Our target is an alpha/beta superfamily hydrolase from Amycolatopsis methanolica, or possibly one domain of it. The site is a largely hydrophobic surface of strands and helices, with some polar and charged side chains.

The target sequence: MRLTLDGTPIDYQERGDGPPLLLLPGGAGHADIFDGLAAHLADHYRVAAMSSRLVSARQNGDQHPRVYAEDALGLIDALFDEPPAVFGFSAGAITTLDLLARHPERVRLAVVHEPPVAWTKRRG

The starting design, a 93-residue minibinder: MPDDEITIRRLTADDPAPRGAEYLAILDVFGVSEPELKAVAIEVAEQPGVYLVNVRPISPDGRVRMTIYPGDEAEAFAAIREARRLVARARRQ

Modelled complex:
Amino acid sequence: MRLTLDGTPIDYQERGDGPPLLLLPGGAGHADIFDGLAAHLADHYRVAAMSSRLVSARQNGDQHPRVYAEDALGLIDALFDEPPAVFGFSAGAITTLDLLARHPERVRLAVVHEPPVAWTKRRG
Amino acid sequence: MPDDEITIRRLTADDPAPRGAEYLAILDVFGVSEPELKAVAIEVAEQPGVYLVNVRPISPDGRVRMTIYPGDEAEAFAAIREARRLVARARRQ
């Protein structure tokens, strides 16, 4: 699915019914990284997984977390009648923290999953 | 199986934290798959007075830290109790 926010296309996937939940992607910016998590949560939540503007509009030069947070706010306004739960992975965790700092009333609850440190690359 | 580790303490000025949080409650866990742990973290964040939950791996042996940011001490103990219950449930799957 696609929403246009002030001329910028934002791709997203939506599934399930219930309280709203927004999933914010890592550095690659693809919402499909959440397919498993969204399937697990869709029985209890109305889940929206956002792709970043990097995926949908590669010619946008601004990569600051504030830009991604404004995209997320636009998607929230278009999709939900109430502040959602927000889950952010990796770069999306930074976006989530920016939302909490600048727009705490727009987020019902927040979960972040920071990037793994070097341990995840050392397999036994 | 290694024991879960719990830390509950008041936040200090040096702790990065969301506004409104006054406590830090940490649960270090083993033996939960990544999708299940993310779902547990969301359910813990639903608990009253929880402002943020941060989940991250902390060692190469698969130990994961769930850091919970509650508004007071009672909420910290309640959130940890619930987190432990949800982790135990997830381990049985």
């Amino acid at each position: 699915m696609r929403l246009t926010l002030d001329g910028t296309p934002i791709d997203y996937q939506e599934r399930g019914d219930g309280p709203p939940l927004l999933l914010l992607p890592g550095g690659a910016g693809h919402a499909d990284i959440f397919d498993g998590l969204a399937a697990h949560l869709a029985d209890h939540y109305r889940v929206a997984a956002m792709s970043s503007r990097l995926v949908s509009a590669r010619q946008n030069g601004d990569q600051h977390p504030r830009v991604y947070a404004e995209d997320a706010l636009g998607l929230i306004d278009a999709l939900f009648d109430e502040p959602p739960a927000v889950f952010g992975f990796s770069a999306g965790a930074i976006t989530t923290l920016d939302l909490l700092a600048r727009h705490p009333e727009r987020v019902r609850l927040a979960v972040v999953h920071e990037p793994p440190v070097a341990w995840t690359k050392r397999r036994g | 199986m290694p024991d879960d580790e719990i830390t509950i303490r008041r936040l200090t000025a040096d702790d990065p934290a969301p506004r409104g949080a006054e406590y830090l409650a940490i649960l270090d866990v083993f033996g939960v798959s990544e999708p299940e742990l993310k779902a547990v973290a969301i359910e813990v964040a639903e608990q009253p007075g929880v402002y943020l939950v941060n989940v991250r791996p902390i060692s190469p042996d698969g130990r994961v830290r769930m850091t919970i940011y509650p508004g007071d001490e009672a909420e910290a103990f309640a959130a940890i109790r619930e987190a432990r219950r949800l982790v135990a449930r997830a381990r049985r799957q």

All structures and effects here come from computation, and none has been measured. Each round mutates the parent, meaning the best binder so far.

We begin with L52Q, which is predicted to weaken the association greatly relative to the parent. On the binder's third strand, L52 nestles among the target's L97, L100, A110 and V112. With glutamine, the binder cannot be placed reliably, probably because a polar amide suits this greasy patch poorly.

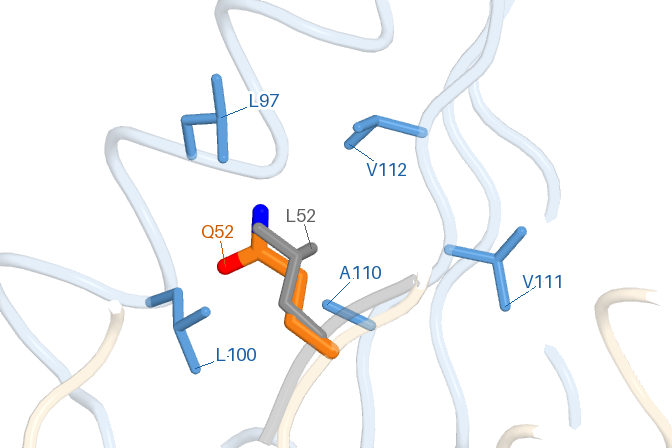
L52Q beside target L97, L100, A110 and V112, with the old side chain gray, the new one orange and target residues blue. Each close-up shows one of several predicted models, with close polar atoms joined by dashes; only those that persist from model to model count as bonds in the text.

Next, E46R makes for a much worse predicted binder. E46, on the binder's first helix, forms a salt bridge with target R108, hydrogen-bonds to target Y45 and rests against target L109. Arginine plausibly sets one positive charge against another, and no convincing complex emerges.

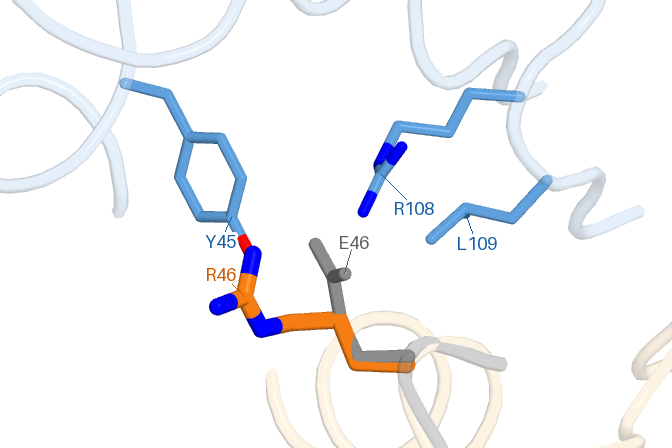
E46R with target Y45, R108 and L109.

In this binder, A45V sharply reduces modelled binding. The first helix's A45 lies against target L109, whereas valine leaves the docking uncertain. There may be room for a methyl group and little more.

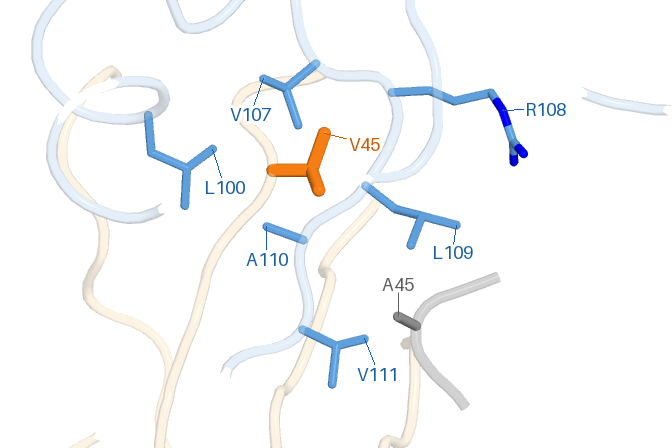
A45V laid onto the parent's pose, near target L109, A110 and V111.

Given Y51E and V55G together, we would expect diminished binding. On the third strand, position 51 only grazes target L100 and A110 either way. Glycine 55 keeps the backbone hydrogen bonds to target V112 and E114, but trades valine's packing on target H113 for a backbone hydrogen bond. Glycine's flexibility may loosen the strand, though we cannot separate the two mutations.

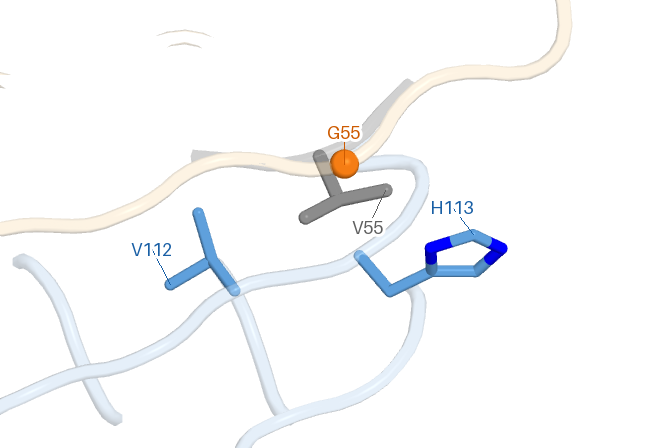
V55G with target V112 and H113.

Pairing E46R with L52A greatly weakens the predicted association and leaves no dependable pose. The pair removes both the acid facing target R108 and most of the side chain facing target L97 and L100. The charge reversal was already very damaging alone.

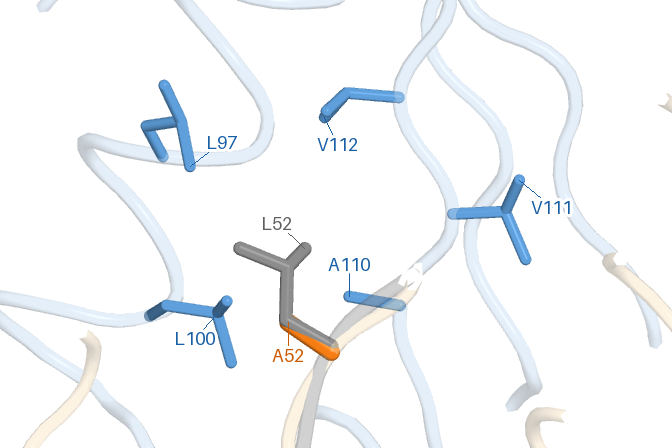
L52A laid onto the parent's pose, near target L97, L100 and V112.

E34L with L52A also makes for a far worse binder in the model. E34, on the first helix, only brushes target H113, while L52 is well embedded. The variant has no trustworthy placement, and the shortened leucine is the likelier cause, although this pair cannot establish that.

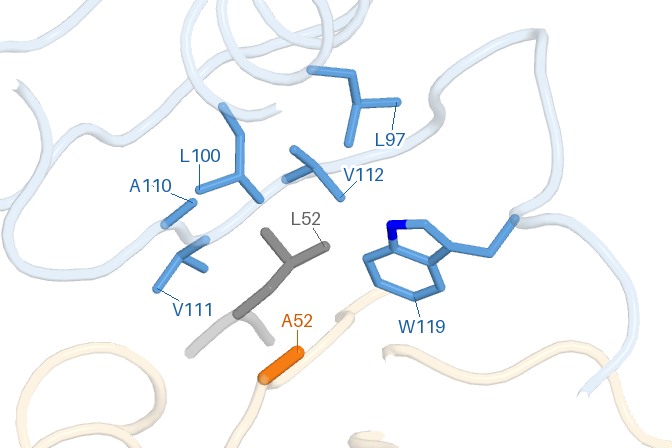
L52A with target L97, L100, V112 and W119.

L52A alone sharply reduces predicted binding, again without a clear docking arrangement. So this mutation suffices for a large loss. Alanine is nonpolar, but presumably too short to fill the space among target L97, L100, A110 and V112.

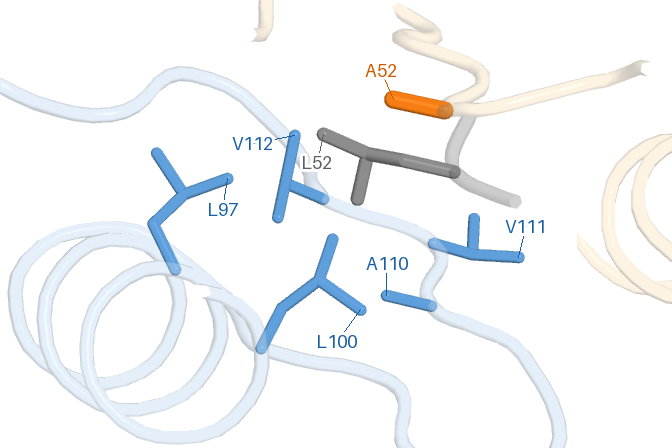
L52A with target L97, L100, A110 and V112.

Given A45I, the model expects greatly diminished binding. Alanine's contact with target L109 gives way to an uncertain complex. Isoleucine, like valine, branches close to the backbone, and its added hydrophobicity apparently cannot pay for its bulk.

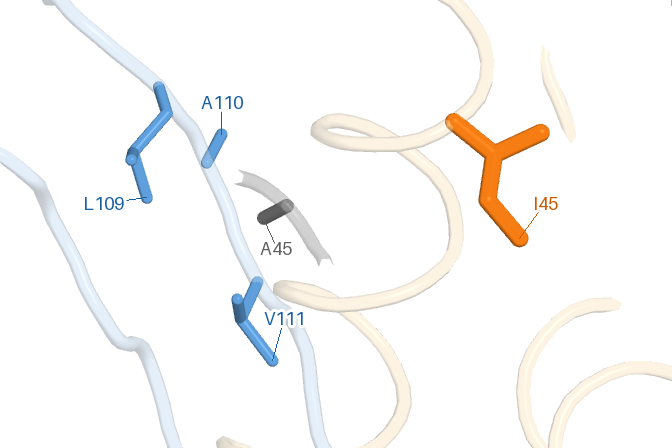
A45I laid onto the parent's pose, beside target L109, A110 and V111.

Relative to the parent, E34Y with A45N greatly weakens the computed association. One mutation replaces a glancing contact with target H113, and the other puts a larger, polar group where alanine meets target L109. No reliable pose results. Crowding at 45 would fit, but neither change is isolated.

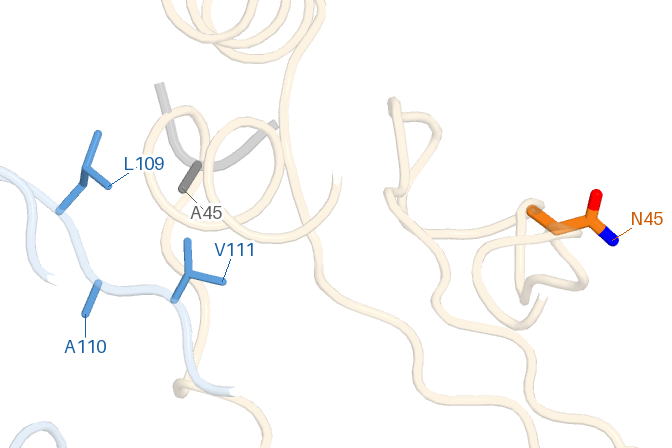
A45N laid onto the parent's pose, beside target L109, A110 and V111.

L52R with I80V makes for a worse predicted binder, and one that docks differently. R52 has no lasting target contact, while position 80 on the second helix, previously disengaged, now skims target A78. A charge probably sits badly in leucine's hydrophobic patch, though the shift could involve both mutations.

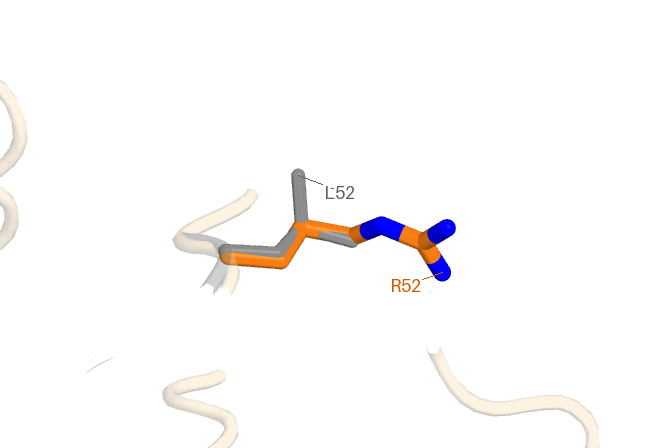
L52R with the old binder laid onto the new pose, and no target residue close enough to draw.

Together, A45L and I58M reduce modelled binding severely. I58 lies in a binder loop without a stable target contact, and A45 adjoins target L109. The variant cannot be docked with confidence, as with every enlargement of A45 so far.

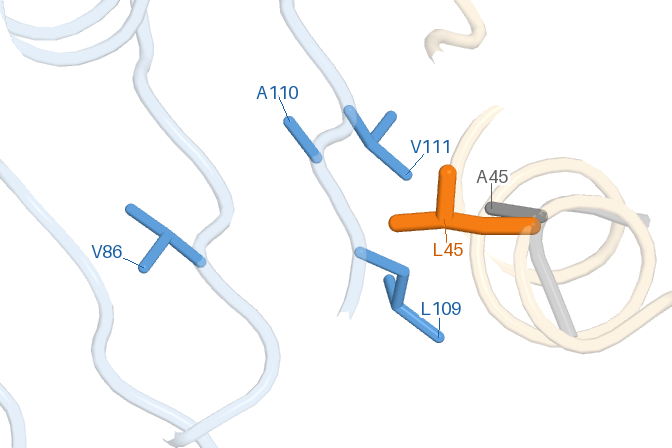
A45L laid onto the parent's pose, near target V86, L109 and V111.

Given K38H and V44I, we would expect improved binding. Both sit on the first helix. Histidine keeps lysine's packing against target L37, F87 and H113, and adds contact with target F89 and a hydrogen bond to target H113. A ring with polar nitrogens seems well suited to this aromatic corner.

Nearby, binder A39 now meets target H40, binder I42 exchanges target L41 for target L21 and V111, and binder V55 stops leaning on target H113. Position 44 makes no consistent target contact before or after, yet it could contribute indirectly. We carry both mutations forward in the new parent.

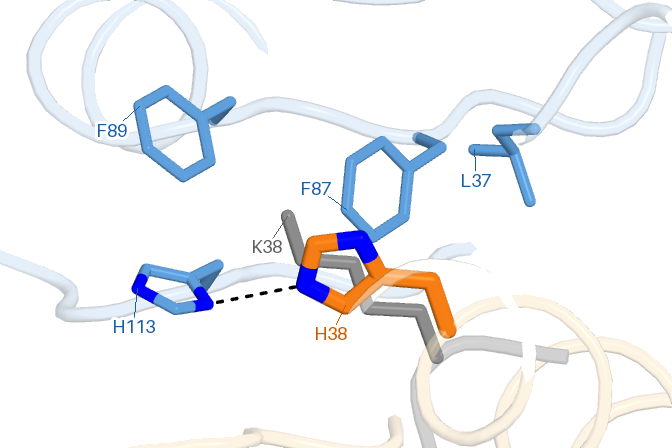
K38H with target L37, F87, F89 and H113.

Relative to that parent, P35V strengthens the predicted association. Proline, on the first helix, only skims target G36 and L37, whereas valine settles against both and reaches target H40. Better coverage of this target helix is a plausible reason. V35 joins the parent.

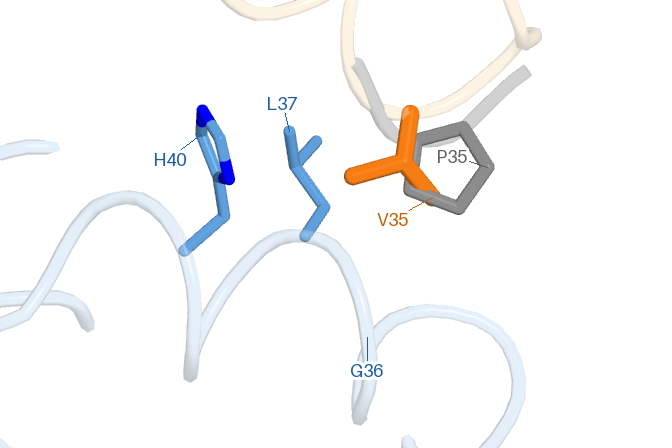
P35V with target G36, L37 and H40.

I42A makes for a far worse computed binder. From the first helix, I42 spans target L21, Y45 and V111. Alanine yields no credible complex, probably because it leaves a hollow in the hydrophobic interface.

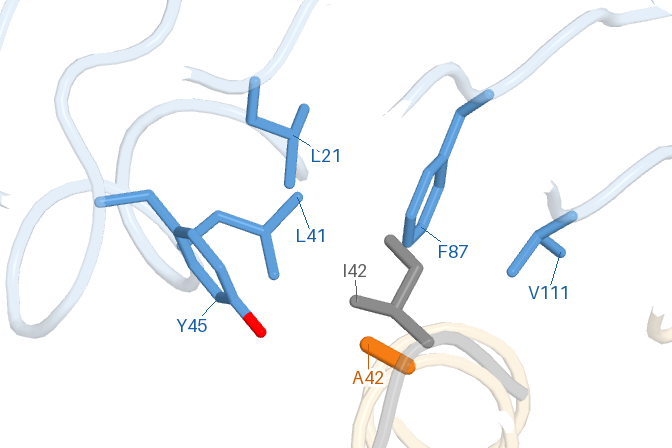
I42A with target L21, Y45 and V111.

In this binder, A41V greatly reduces predicted binding. Alanine, on the same helix, scarcely reaches target V111, and valine packs against it. But binder I42 loses that same partner, binder V35 loses target L37, and binder P57 loses target H113. The extra bulk may wedge the surfaces apart, so one new contact can come at the expense of others.

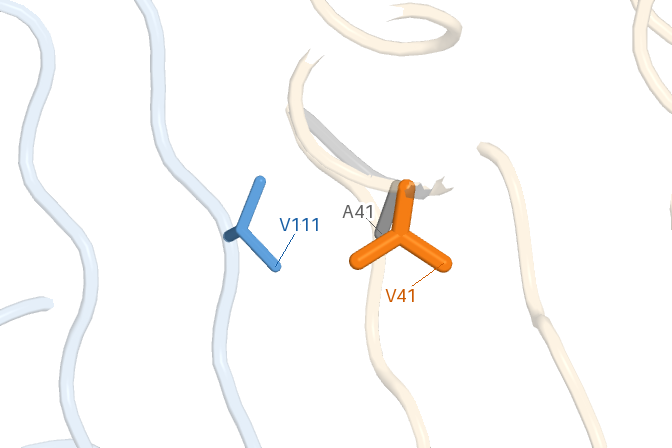
A41V with target V111.

Given Y51M and R56Y on the third strand, the model expects diminished binding. Position 51 still just brushes target L100 and A110. Tyrosine 56 lies against target E114, where arginine lightly touched target E114, P115 and P116. Binder L52 gains target W119, while binder P57 loses target H113. Removing a positive charge near a glutamate might matter, but the cause is unresolved.

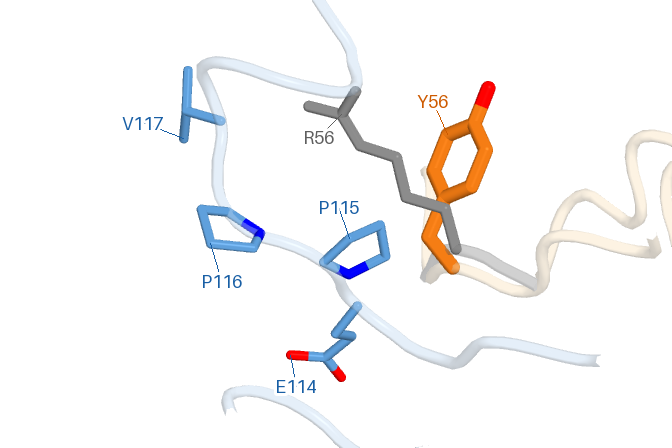
R56Y with target E114, P115 and P116.

L52F leaves the predicted association about the same. Phenylalanine keeps leucine's partners, target L97, L100, A110 and V112, suggesting that this patch accepts either large hydrophobe. Binder Y51 gains a backbone hydrogen bond with target A110 and binder A41 meets target V111, while binder P18 loses target L100. The parent keeps leucine.

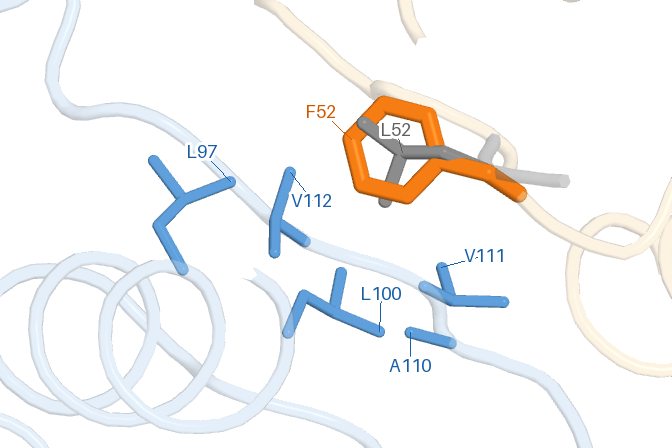
L52F with target L97, L100, A110 and V112.

I42M with E46A makes for a worse binder in the prediction. Methionine preserves isoleucine's contacts and adds target L109. Alanine hardly reaches that residue, and gives up the salt bridge to target R108 and the hydrogen bond to target Y45. Those polar losses may outweigh the added packing, though neither mutation is tested alone.

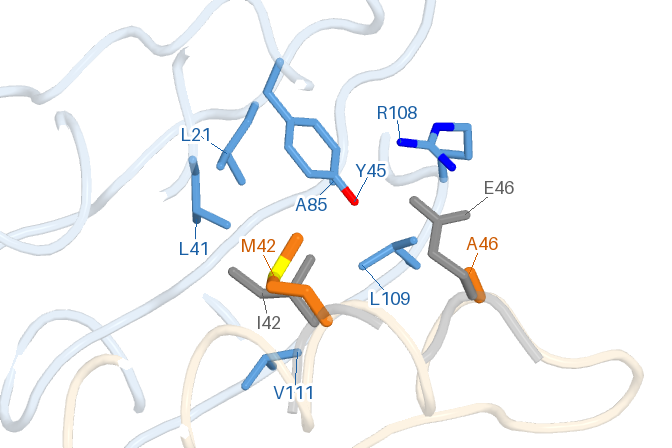
I42M and E46A with target L21, Y45, R108, L109 and V111.

Y51W reduces modelled binding. Where tyrosine made only light contact, tryptophan presses against target L100 and L109, and its backbone hydrogen-bonds to target A110. Binder A41 gains target V111 and binder P18 loses target L100, but both shifts also accompany the neutral L52F, so the contacts do not explain this result.

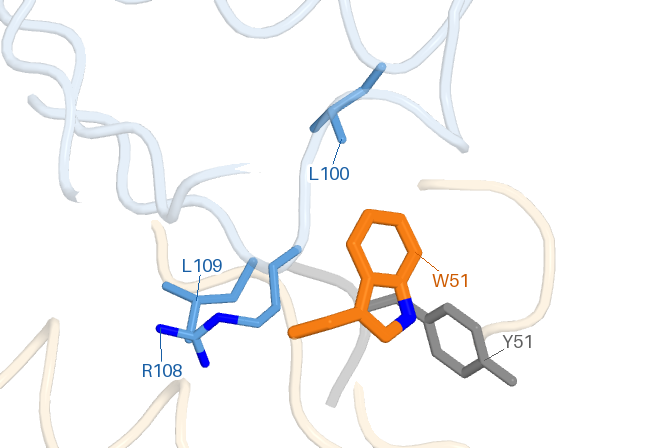
Y51W with target L100, R108 and L109.

The best design therefore carries P35V, K38H and V44I. It is predicted to bind far better than the start, with a confidently modelled interface.

Its sequence: MPDDEITIRRLTADDPAPRGAEYLAILDVFGVSEVELHAVAIEIAEQPGVYLVNVRPISPDGRVRMTIYPGDEAEAFAAIREARRLVARARRQ

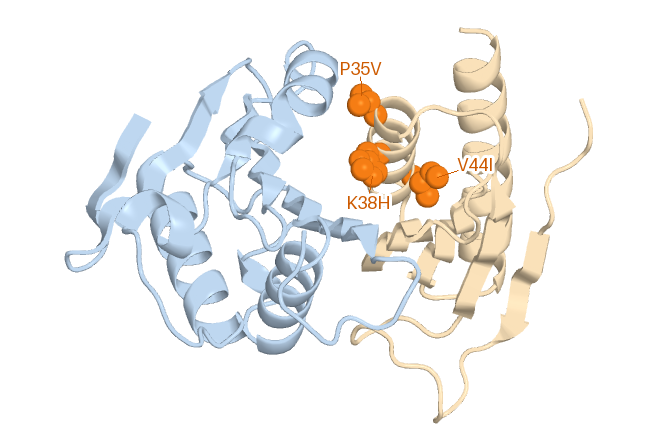
The whole final complex, with the target pale blue, the binder pale orange and side chains that differ from the start as orange spheres.

So what does this target want? The predictions favor a helix and a strand working together. On the binder's strand, V53 and V55 pair with the backbone of target A110, V112 and E114, and position 52 calls for a large hydrophobe, leucine or phenylalanine. On the helix, they favor valine at 35, histidine at 38 (tested only alongside I44), a substantial hydrophobe such as isoleucine at 42, and glutamate at 46 facing target R108 and Y45.

They argue against enlarging the binder's alanines at 41 and 45, trimming 42 to alanine, reversing the charge at 46, placing tryptophan at 51, or making 52 small, polar or charged. Bulk is favored where the target seems to leave room for it, and alanine where the helix already lies close.